# An antibody Fv against a TfoX N-terminal domain-containing protein

The starting design was an antibody Fv seated on a short helix and the adjoining strand and loops of its target, a TfoX N-terminal domain-containing protein. The structures and effects on binding described here are a model's predictions, and none was measured.

Target sequence: MHSDPGLVARVRDHIGRTRGVSEKVMFGGVAFFLDGNIVAGVWHEDLIARLGPAAADALDEPHVRPFDITGRPMTNWVMVDPDGIDTQRQLADWLGRALAFVGTLPAKPLKPRRS

Starting design: VH: QVKLVESGGGVVQPGRSLRLSCEASGFTFSDYRMHWVRQAPGKGLEWVAVIELNDDQKYYADSVKGRFTISRDNSKNTVFMQMDSLRAEDTAVYYCHRRHTEGGVIVSYWGQGTLVTVSS VL: DIQMTQSPSTLSASVGDRVTITCRASQFISNYLAWYQQKPGKAPKLLIYKASNLQSGVPSRFSGSGSETHFTLTISSLQPDDVATYYCQESYGFLYTFGQGTKVEIK

Co-folded model of the target and the binder:
Amino acid sequence: MHSDPGLVARVRDHIGRTRGVSEKVMFGGVAFFLDGNIVAGVWHEDLIARLGPAAADALDEPHVRPFDITGRPMTNWVMVDPDGIDTQRQLADWLGRALAFVGTLPAKPLKPRRS
Amino acid sequence: QVKLVESGGGVVQPGRSLRLSCEASGFTFSDYRMHWVRQAPGKGLEWVAVIELNDDQKYYADSVKGRFTISRDNSKNTVFMQMDSLRAEDTAVYYCHRRHTEGGVIVSYWGQGTLVTVSS
Amino acid sequence: DIQMTQSPSTLSASVGDRVTITCRASQFISNYLAWYQQKPGKAPKLLIYKASNLQSGVPSRFSGSGSETHFTLTISSLQPDDVATYYCQESYGFLYTFGQGTKVEIK
Repeated sequence: MHSDPGLVARVRDHIGRTRGVSEKVMFGGVAFFLDGNIVAGVWHEDLIARLGPAAADALDEPHVRPFDITGRPMTNWVMVDPDGIDTQRQLADWLGRALAFVGTLPAKPLKPRRS
Repeated sequence: QVKLVESGGGVVQPGRSLRLSCEASGFTFSDYRMHWVRQAPGKGLEWVAVIELNDDQKYYADSVKGRFTISRDNSKNTVFMQMDSLRAEDTAVYYCHRRHTEGGVIVSYWGQGTLVTVSS
Repeated sequence: DIQMTQSPSTLSASVGDRVTITCRASQFISNYLAWYQQKPGKAPKLLIYKASNLQSGVPSRFSGSGSETHFTLTISSLQPDDVATYYCQESYGFLYTFGQGTKVEIK
């Protein structure tokens, strides 16, 4: 597991009760989805946020760097280091920006429930 | 008042090395990524490299990959560029550059530049 | 990689003329385009950020427009102080690519 459990719990507490949000372990980290679209994740102690084109703005803010755990940075995504998510207000702000962007995306079809 | 001061430029022969420095003041240096941009005489601006908040995350223009290494020392508020295997086409004024946002407004800071001349 | 193409390379106009410089991106860059002014022997000066936002202290005769891949810088009434080379730069990708520049001269 490449995700800090404390940060995962904080993200879950902020967005886990939002309608359509789910979480999944992916690539050794934890990813959160809104209506089937990845919105945020936790990699070690860092927050991954899907901001869309506004990621270019975010990269000019302190504590922000490109999302690049594969050796290649990804457009429309950022990582925020611990100093940028230290308070609940900081974390809520990043998650709010990510939800605002991903909420504009078409929902992906949900798989039928088995039970 | 943000200030960026480059140094370390000079005249060198092809194949030799130089190390550029850029000393920063007026902001919390360790919170921000830093860039190098160059301009050959009579030519346009060319982005060269960026170093992110941690030393392991850095990106380069294809023209300098494998020859140039960007680094930083946050205790000295300084960004460096080690330039190895220098070529005539590396002749340029090298600028240290920072961009950031303050309340949604982008601000851009440049040093005065340091001249590197690579000639026989 | 994103490539930035400016046109024209050189522009000659009279004082008072409306001047337009264009910049095209090879890929979508949203509105993350900046315009810089550079005079000989000086570092570049940011004029416009995010395609259309005028930097503090820049005369109101400068304006920017465009989005996605096509952008313009306009000087509504060219002044002698505007003689310079102008560069666009994308900040959507990771290489912060500059256009090749447009030199503006007075006839």

Binder residues are marked HC (heavy chain) or LC (light chain), and unmarked residues belong to the target. Numbering runs sequentially along each chain rather than following an antibody scheme.

LC Tyr32 lay along the target helix, against Pro53, Ala56 and Asp57, while LC Lys50 formed a salt bridge with Asp57. HC Arg99 paired with Asp60 at the helix's end, and HC Tyr32 rested on Pro62 just beyond it. The heavy chain's CDR-H2 loop covered the stretch from His63 to Asp68, and LC Phe94 packed against Pro66 and the loop from Pro73 to Thr75.

## Trial 1: HC 101 and LC 92

Mutating HC threonine 101 to valine together with LC tyrosine 92 to arginine was computed to be favorable. In CDR-H3, valine kept threonine's backbone hydrogen bond with Asp60 and its packing against Asp60 and Glu61, and also reached Asp57. The two side chains have similar branched shapes, so the hydroxyl was apparently dispensable.

In CDR-L3, arginine stayed against Pro53 but traded the tyrosine's contact with Thr75 for a hydrogen bond to Asn76, a natural job for a long donor side chain. LC Tyr32 gained a hydrogen bond to the Ala54 backbone, while HC Ile106 left Asp60 and LC Phe94 left Met74 and Thr75. The mutations could not be credited separately, and both entered the running best.

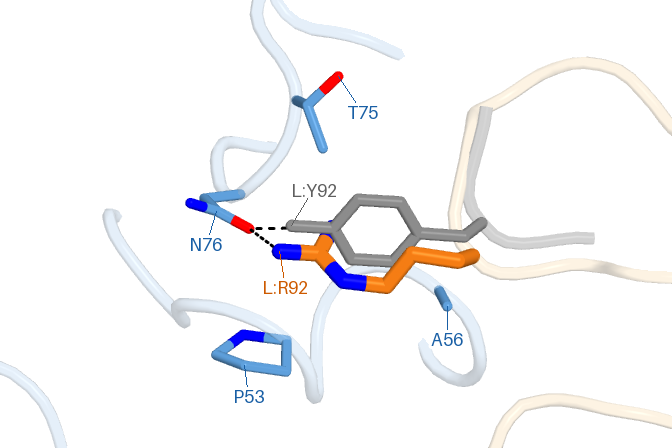
LC tyrosine 92 to arginine near the target's Pro53, Ala56, Thr75 and Asn76, with the old side chain gray, the new one orange and target residues blue. Throughout, dashed lines are the polar contacts of just the one model drawn; the text counts only contacts that most of the models share.

## Trial 2: HC 31

HC aspartate 31 to serine, in CDR-H1, was also computed to be favorable. Serine gave up aspartate's packing and additional hydrogen bond with His63, but retained the backbone hydrogen bond to that residue and the contact with Pro62. Next door, HC Tyr32 gained packing against Asp60. A small, neutral residue may sit more comfortably near the acidic Asp60 and Glu61 and let its neighbor settle in. Serine was carried forward.

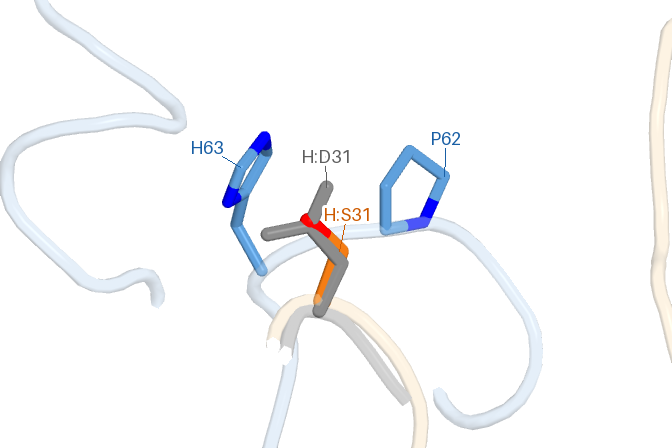
HC aspartate 31 to serine beside the target's Pro62 and His63.

## Trial 3: HC 54, HC 100 and LC 30

HC asparagine 54 to aspartate, HC histidine 100 to lysine and LC serine 30 to tyrosine were together computed to be neutral. Neither HC Asn54 nor LC Ser30 had held a steady contact. The new aspartate only grazed Arg65, and the lysine, like the histidine, just brushed Asp60. The tyrosine packed against Pro53, but LC Arg92 lost that same contact, so one may simply have replaced the other. The running best was unchanged.

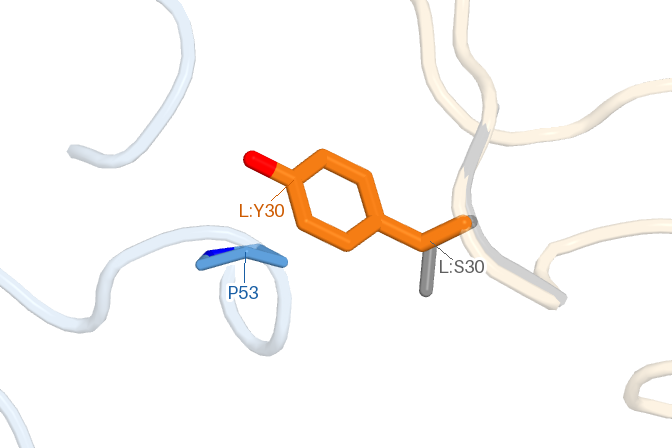
LC serine 30 to tyrosine beside the target's Pro53.

## Trial 4: HC 100

On its own, HC histidine 100 to lysine made no appreciable computed difference. A positive charge near Asp60 looks attractive, but both side chains stayed at the margin of that residue, and no salt bridge formed. The running best kept histidine.

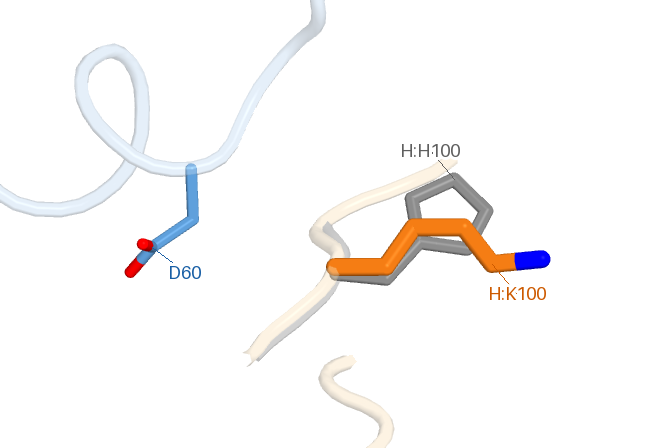
HC histidine 100 to lysine near the target's Asp60.

## Trial 5: HC 54 and HC 100

Pairing HC asparagine 54 to aspartate with HC histidine 100 to lysine was likewise computed to be neutral. The lysine remained peripheral, but this time the aspartate formed a salt bridge with Arg65, where asparagine had no lasting partner. Surface ion pairs often recover little more than the cost of shedding water, which may be why this one did not help. Neither mutation was kept.

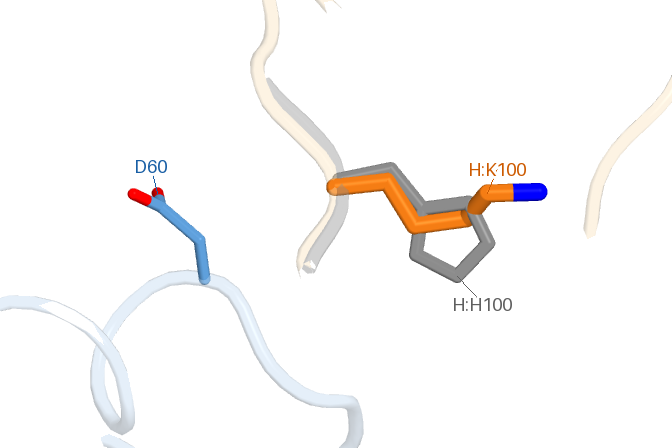
HC histidine 100 to lysine, shown with the target's Asp60.

## Trial 6: HC 31 and LC 94

The combination of HC serine 31 to glutamine and LC phenylalanine 94 to tyrosine was computed to be unfavorable. Glutamine kept serine's contacts and added packing against His63, but HC Tyr32 lost Asp60. That resembled the arrangement with aspartate at HC 31, hinting that larger side chains there disturb the neighbor. The new tyrosine packed against Pro66 and Pro73 as phenylalanine had, with no target hydrogen bond to repay its hydroxyl. Either mutation could have been responsible, and both were dropped.

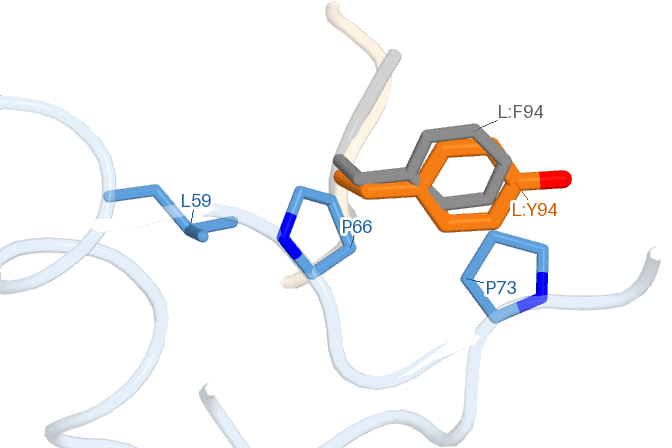
LC phenylalanine 94 to tyrosine among the target's Leu59, Pro66 and Pro73.

## Trial 7: LC 94

LC phenylalanine 94 to tryptophan was computed to be strongly unfavorable. Phenylalanine had touched both Pro66 and Pro73, whereas tryptophan held only Pro73. Proline rings make good partners for an aromatic face, but the larger indole probably could not fit against both. Phenylalanine stayed.

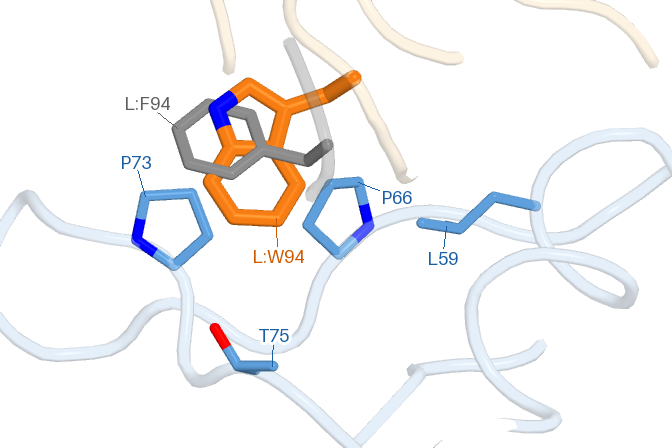
LC phenylalanine 94 to tryptophan with the target's Leu59, Pro66, Pro73 and Thr75.

## Trial 8: HC 54 and LC 93

With HC asparagine 54 to aspartate and LC glycine 93 to asparagine, the computed outcome was essentially unchanged. Both positions had lacked stable contacts. The aspartate again paired with Arg65, and the new asparagine hydrogen-bonded to Thr75. The contacts alone did not explain why these additions brought no gain, and the running best stood.

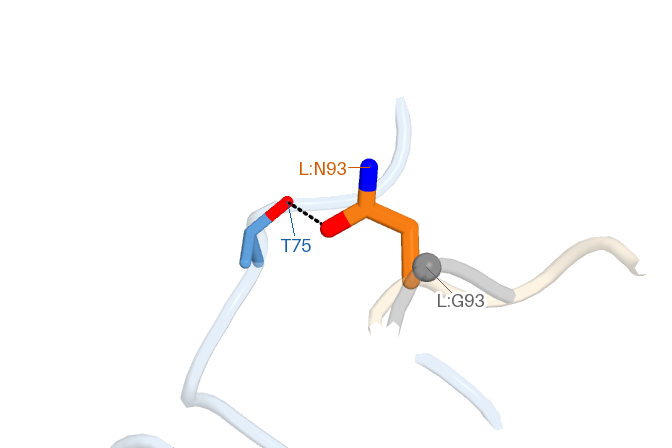
LC glycine 93 to asparagine beside the target's Thr75.

## Trial 9: HC 32

For HC tyrosine 32 to asparagine, the computed effect was strongly unfavorable. The tyrosine ring had spread across Asp60, Glu61 and Pro62, while the short amide scarcely reached Pro62. HC Ser31 also lost Pro62, HC Val101 lost Asp57, and LC Tyr32 lost its bond to the Ala54 backbone.

New contacts from HC Gln57 to Arg65, HC Ile106 to Asp60 and LC Tyr32 to Asp57 did not compensate. The ring seemed to help seat the surrounding loops, and it was retained.

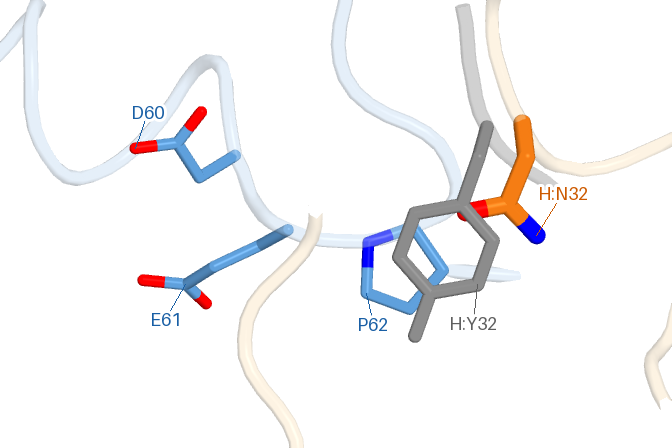
HC tyrosine 32 to asparagine against the target's Asp60, Glu61 and Pro62.

## Trial 10: HC 100, LC 30 and LC 93

Together, HC histidine 100 to lysine, LC serine 30 to tyrosine and LC glycine 93 to asparagine were computed to be favorable. The lysine still only skimmed Asp60. The light-chain mutations put two idle positions to work, with the tyrosine ring packing against Pro53 and the asparagine amide hydrogen-bonding to Thr75.

Each mutation had already appeared in a neutral trial, but the light-chain pair had never been combined. Their contacts may have reinforced one another, although no variant isolated the cause. All three joined the running best.

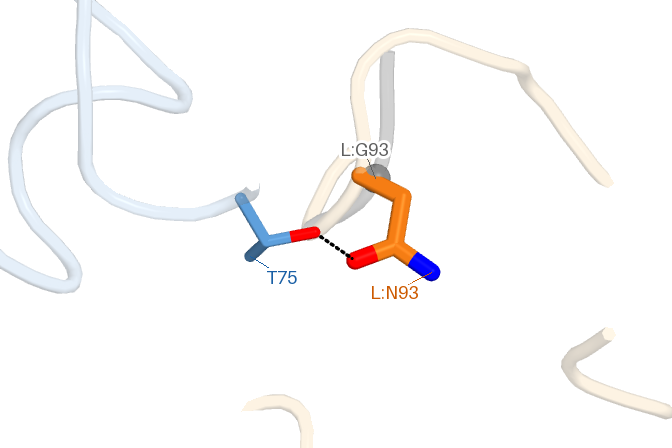
LC glycine 93 to asparagine, shown with the target's Thr75.

## Trial 11: HC 53

HC leucine 53 to isoleucine, in CDR-H2, was computed to be neither favorable nor unfavorable. Isoleucine preserved leucine's packing against His63 and Val64 and extended it to Arg65 and Asp81. Either aliphatic shape seemed adequate, and touching more residues conferred no predicted advantage. Leucine remained.

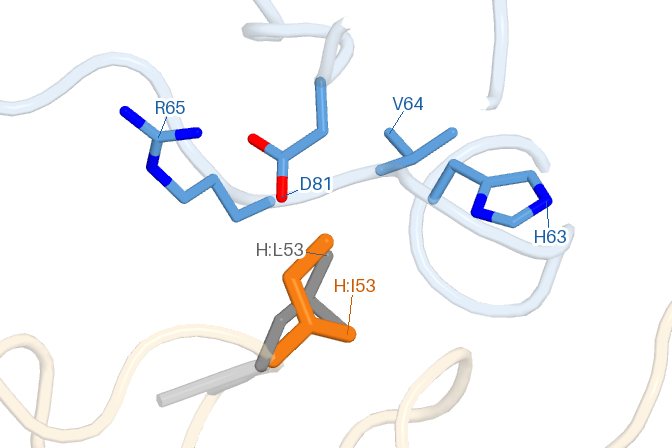
HC leucine 53 to isoleucine near the target's His63, Val64, Arg65 and Asp81.

## Trial 12: LC 92 and LC 96

LC arginine 92 to lysine, made alongside LC tyrosine 96 to tryptophan, was computed to be unfavorable. Lysine preserved the charge but lost arginine's hydrogen bond to Asn76 and merely brushed Ala56. Tryptophan lost the tyrosine's hydrogen bond to Asp60, keeping only a faint contact. Both substitutions look conservative, yet each alters the reach and direction of a hydrogen-bond donor. Their shares of the loss were unresolved, and neither was adopted.

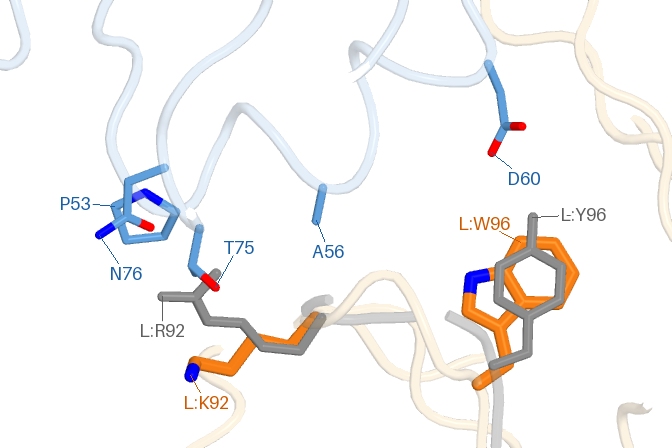
LC arginine 92 to lysine and LC tyrosine 96 to tryptophan with the target's Pro53, Ala56, Asp60, Thr75 and Asn76.

## Trial 13: HC 53, HC 100 and LC 32

HC leucine 53 to asparagine, HC lysine 100 to isoleucine and LC tyrosine 32 to asparagine were jointly computed to be strongly unfavorable. HC Asn53 exchanged leucine's packing on His63 and Val64 for a hydrogen bond to Asp81, and HC Ile100 was as marginal as lysine. LC Tyr32 had hydrogen-bonded to the backbone of Pro53 and Ala54 and covered Pro53, Ala56 and Asp57. Its replacement touched only Ala56.

HC Tyr32 also lost Asp60, HC Val101 lost Asp57, and LC Arg92 lost Asn76. HC Arg33 and LC Phe94 gained contacts with Leu59, and HC Gln57 with Arg65. The weakened grip on the helix was a plausible cause, though the change at HC 53 could have contributed. The whole set was discarded.

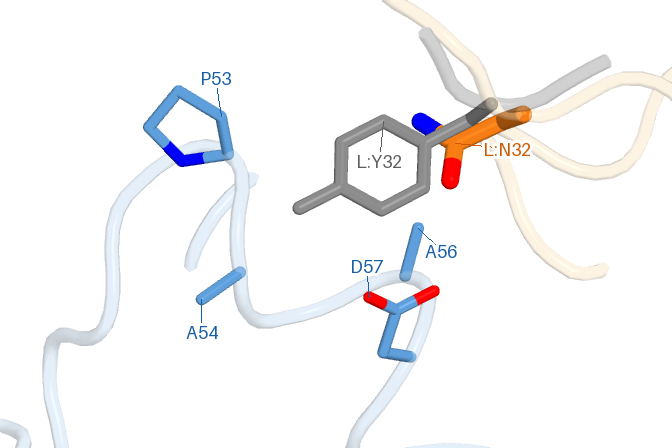
LC tyrosine 32 to asparagine along the target's Pro53, Ala54, Ala56 and Asp57.

## Trial 14: HC 32 and LC 30

Combining HC tyrosine 32 to lysine with LC tyrosine 30 to proline gave a result computed to be strongly unfavorable. Lysine hydrogen-bonded to the Asp60 backbone but did not replace the ring's packing across Asp60, Glu61 and Pro62. Proline lost the tyrosine's hold on Pro53. HC Val101 came away from Asp57 and Glu61 and lost its backbone bond with Asp60, although HC Arg33 gained hydrogen bonds to the backbone of Leu59 and Val64.

As with asparagine at HC 32, removing the ring coincided with disruption nearby, but the proline may have shared the blame. The running best kept both tyrosines.

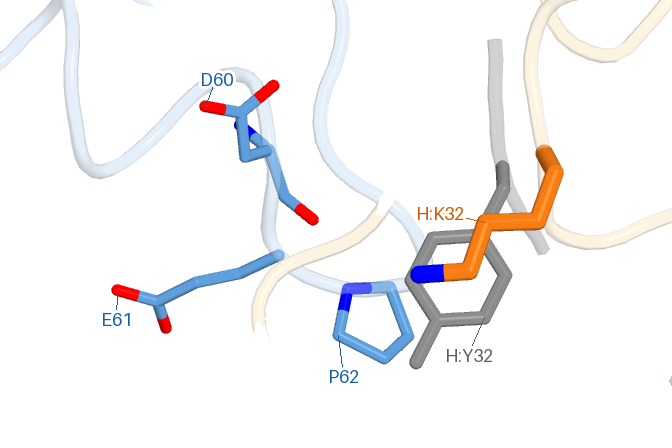
HC tyrosine 32 to lysine against the target's Asp60, Glu61 and Pro62.

## The final design

The best design overall came from trial 10. It differed from the start at HC Ser31, HC Lys100, HC Val101, LC Tyr30, LC Arg92 and LC Asn93. It was computed to be far more favorable than the starting design, and its interface was predicted with confidence.

Final design: VH: QVKLVESGGGVVQPGRSLRLSCEASGFTFSSYRMHWVRQAPGKGLEWVAVIELNDDQKYYADSVKGRFTISRDNSKNTVFMQMDSLRAEDTAVYYCHRRKVEGGVIVSYWGQGTLVTVSS VL: DIQMTQSPSTLSASVGDRVTITCRASQFIYNYLAWYQQKPGKAPKLLIYKASNLQSGVPSRFSGSGSETHFTLTISSLQPDDVATYYCQESRNFLYTFGQGTKVEIK

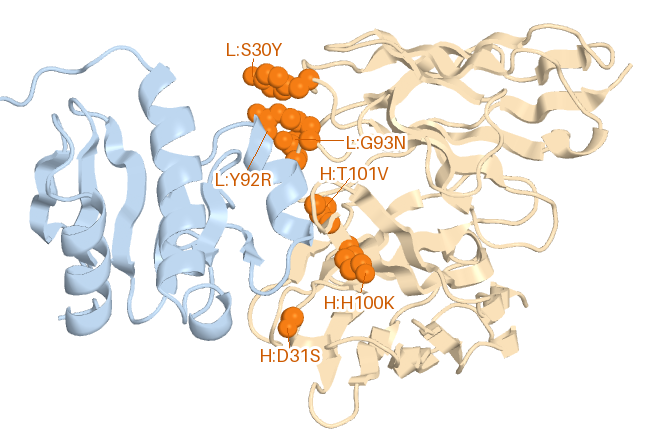
The whole final complex, with the target pale blue, the binder pale orange and the side chains that differ from the start as orange spheres.

## What this target wants from a binder

The predictions favored well-fitted aromatic rings against the target's prolines. The clearest cases were tyrosine at HC 32, over Asp60 to Pro62, and phenylalanine at LC 94, against Pro66 and Pro73. Tyrosines at LC 32 and LC 30, near Pro53, were supported only by combined mutations.

Around those rings, the favored design had a small neutral residue at HC 31, valine at HC 101 and an aliphatic side chain at HC 53. It met Asp60 with HC Arg99 and LC Tyr96, Asp57 with LC Lys50, and Thr75 and Asn76 with LC Asn93 and LC Arg92. The salt bridges from HC Arg99 and LC Lys50 were never tested by mutation.

The predictions argued against replacing the HC 32 ring with a polar side chain or enlarging LC 94 to tryptophan. Less directly, they discouraged shrinking LC 32 or swapping the donors at LC 92 and LC 96. Added charge at HC 54 or HC 100 showed no predicted benefit in itself, so fit appeared to matter more than extra charge at the margins.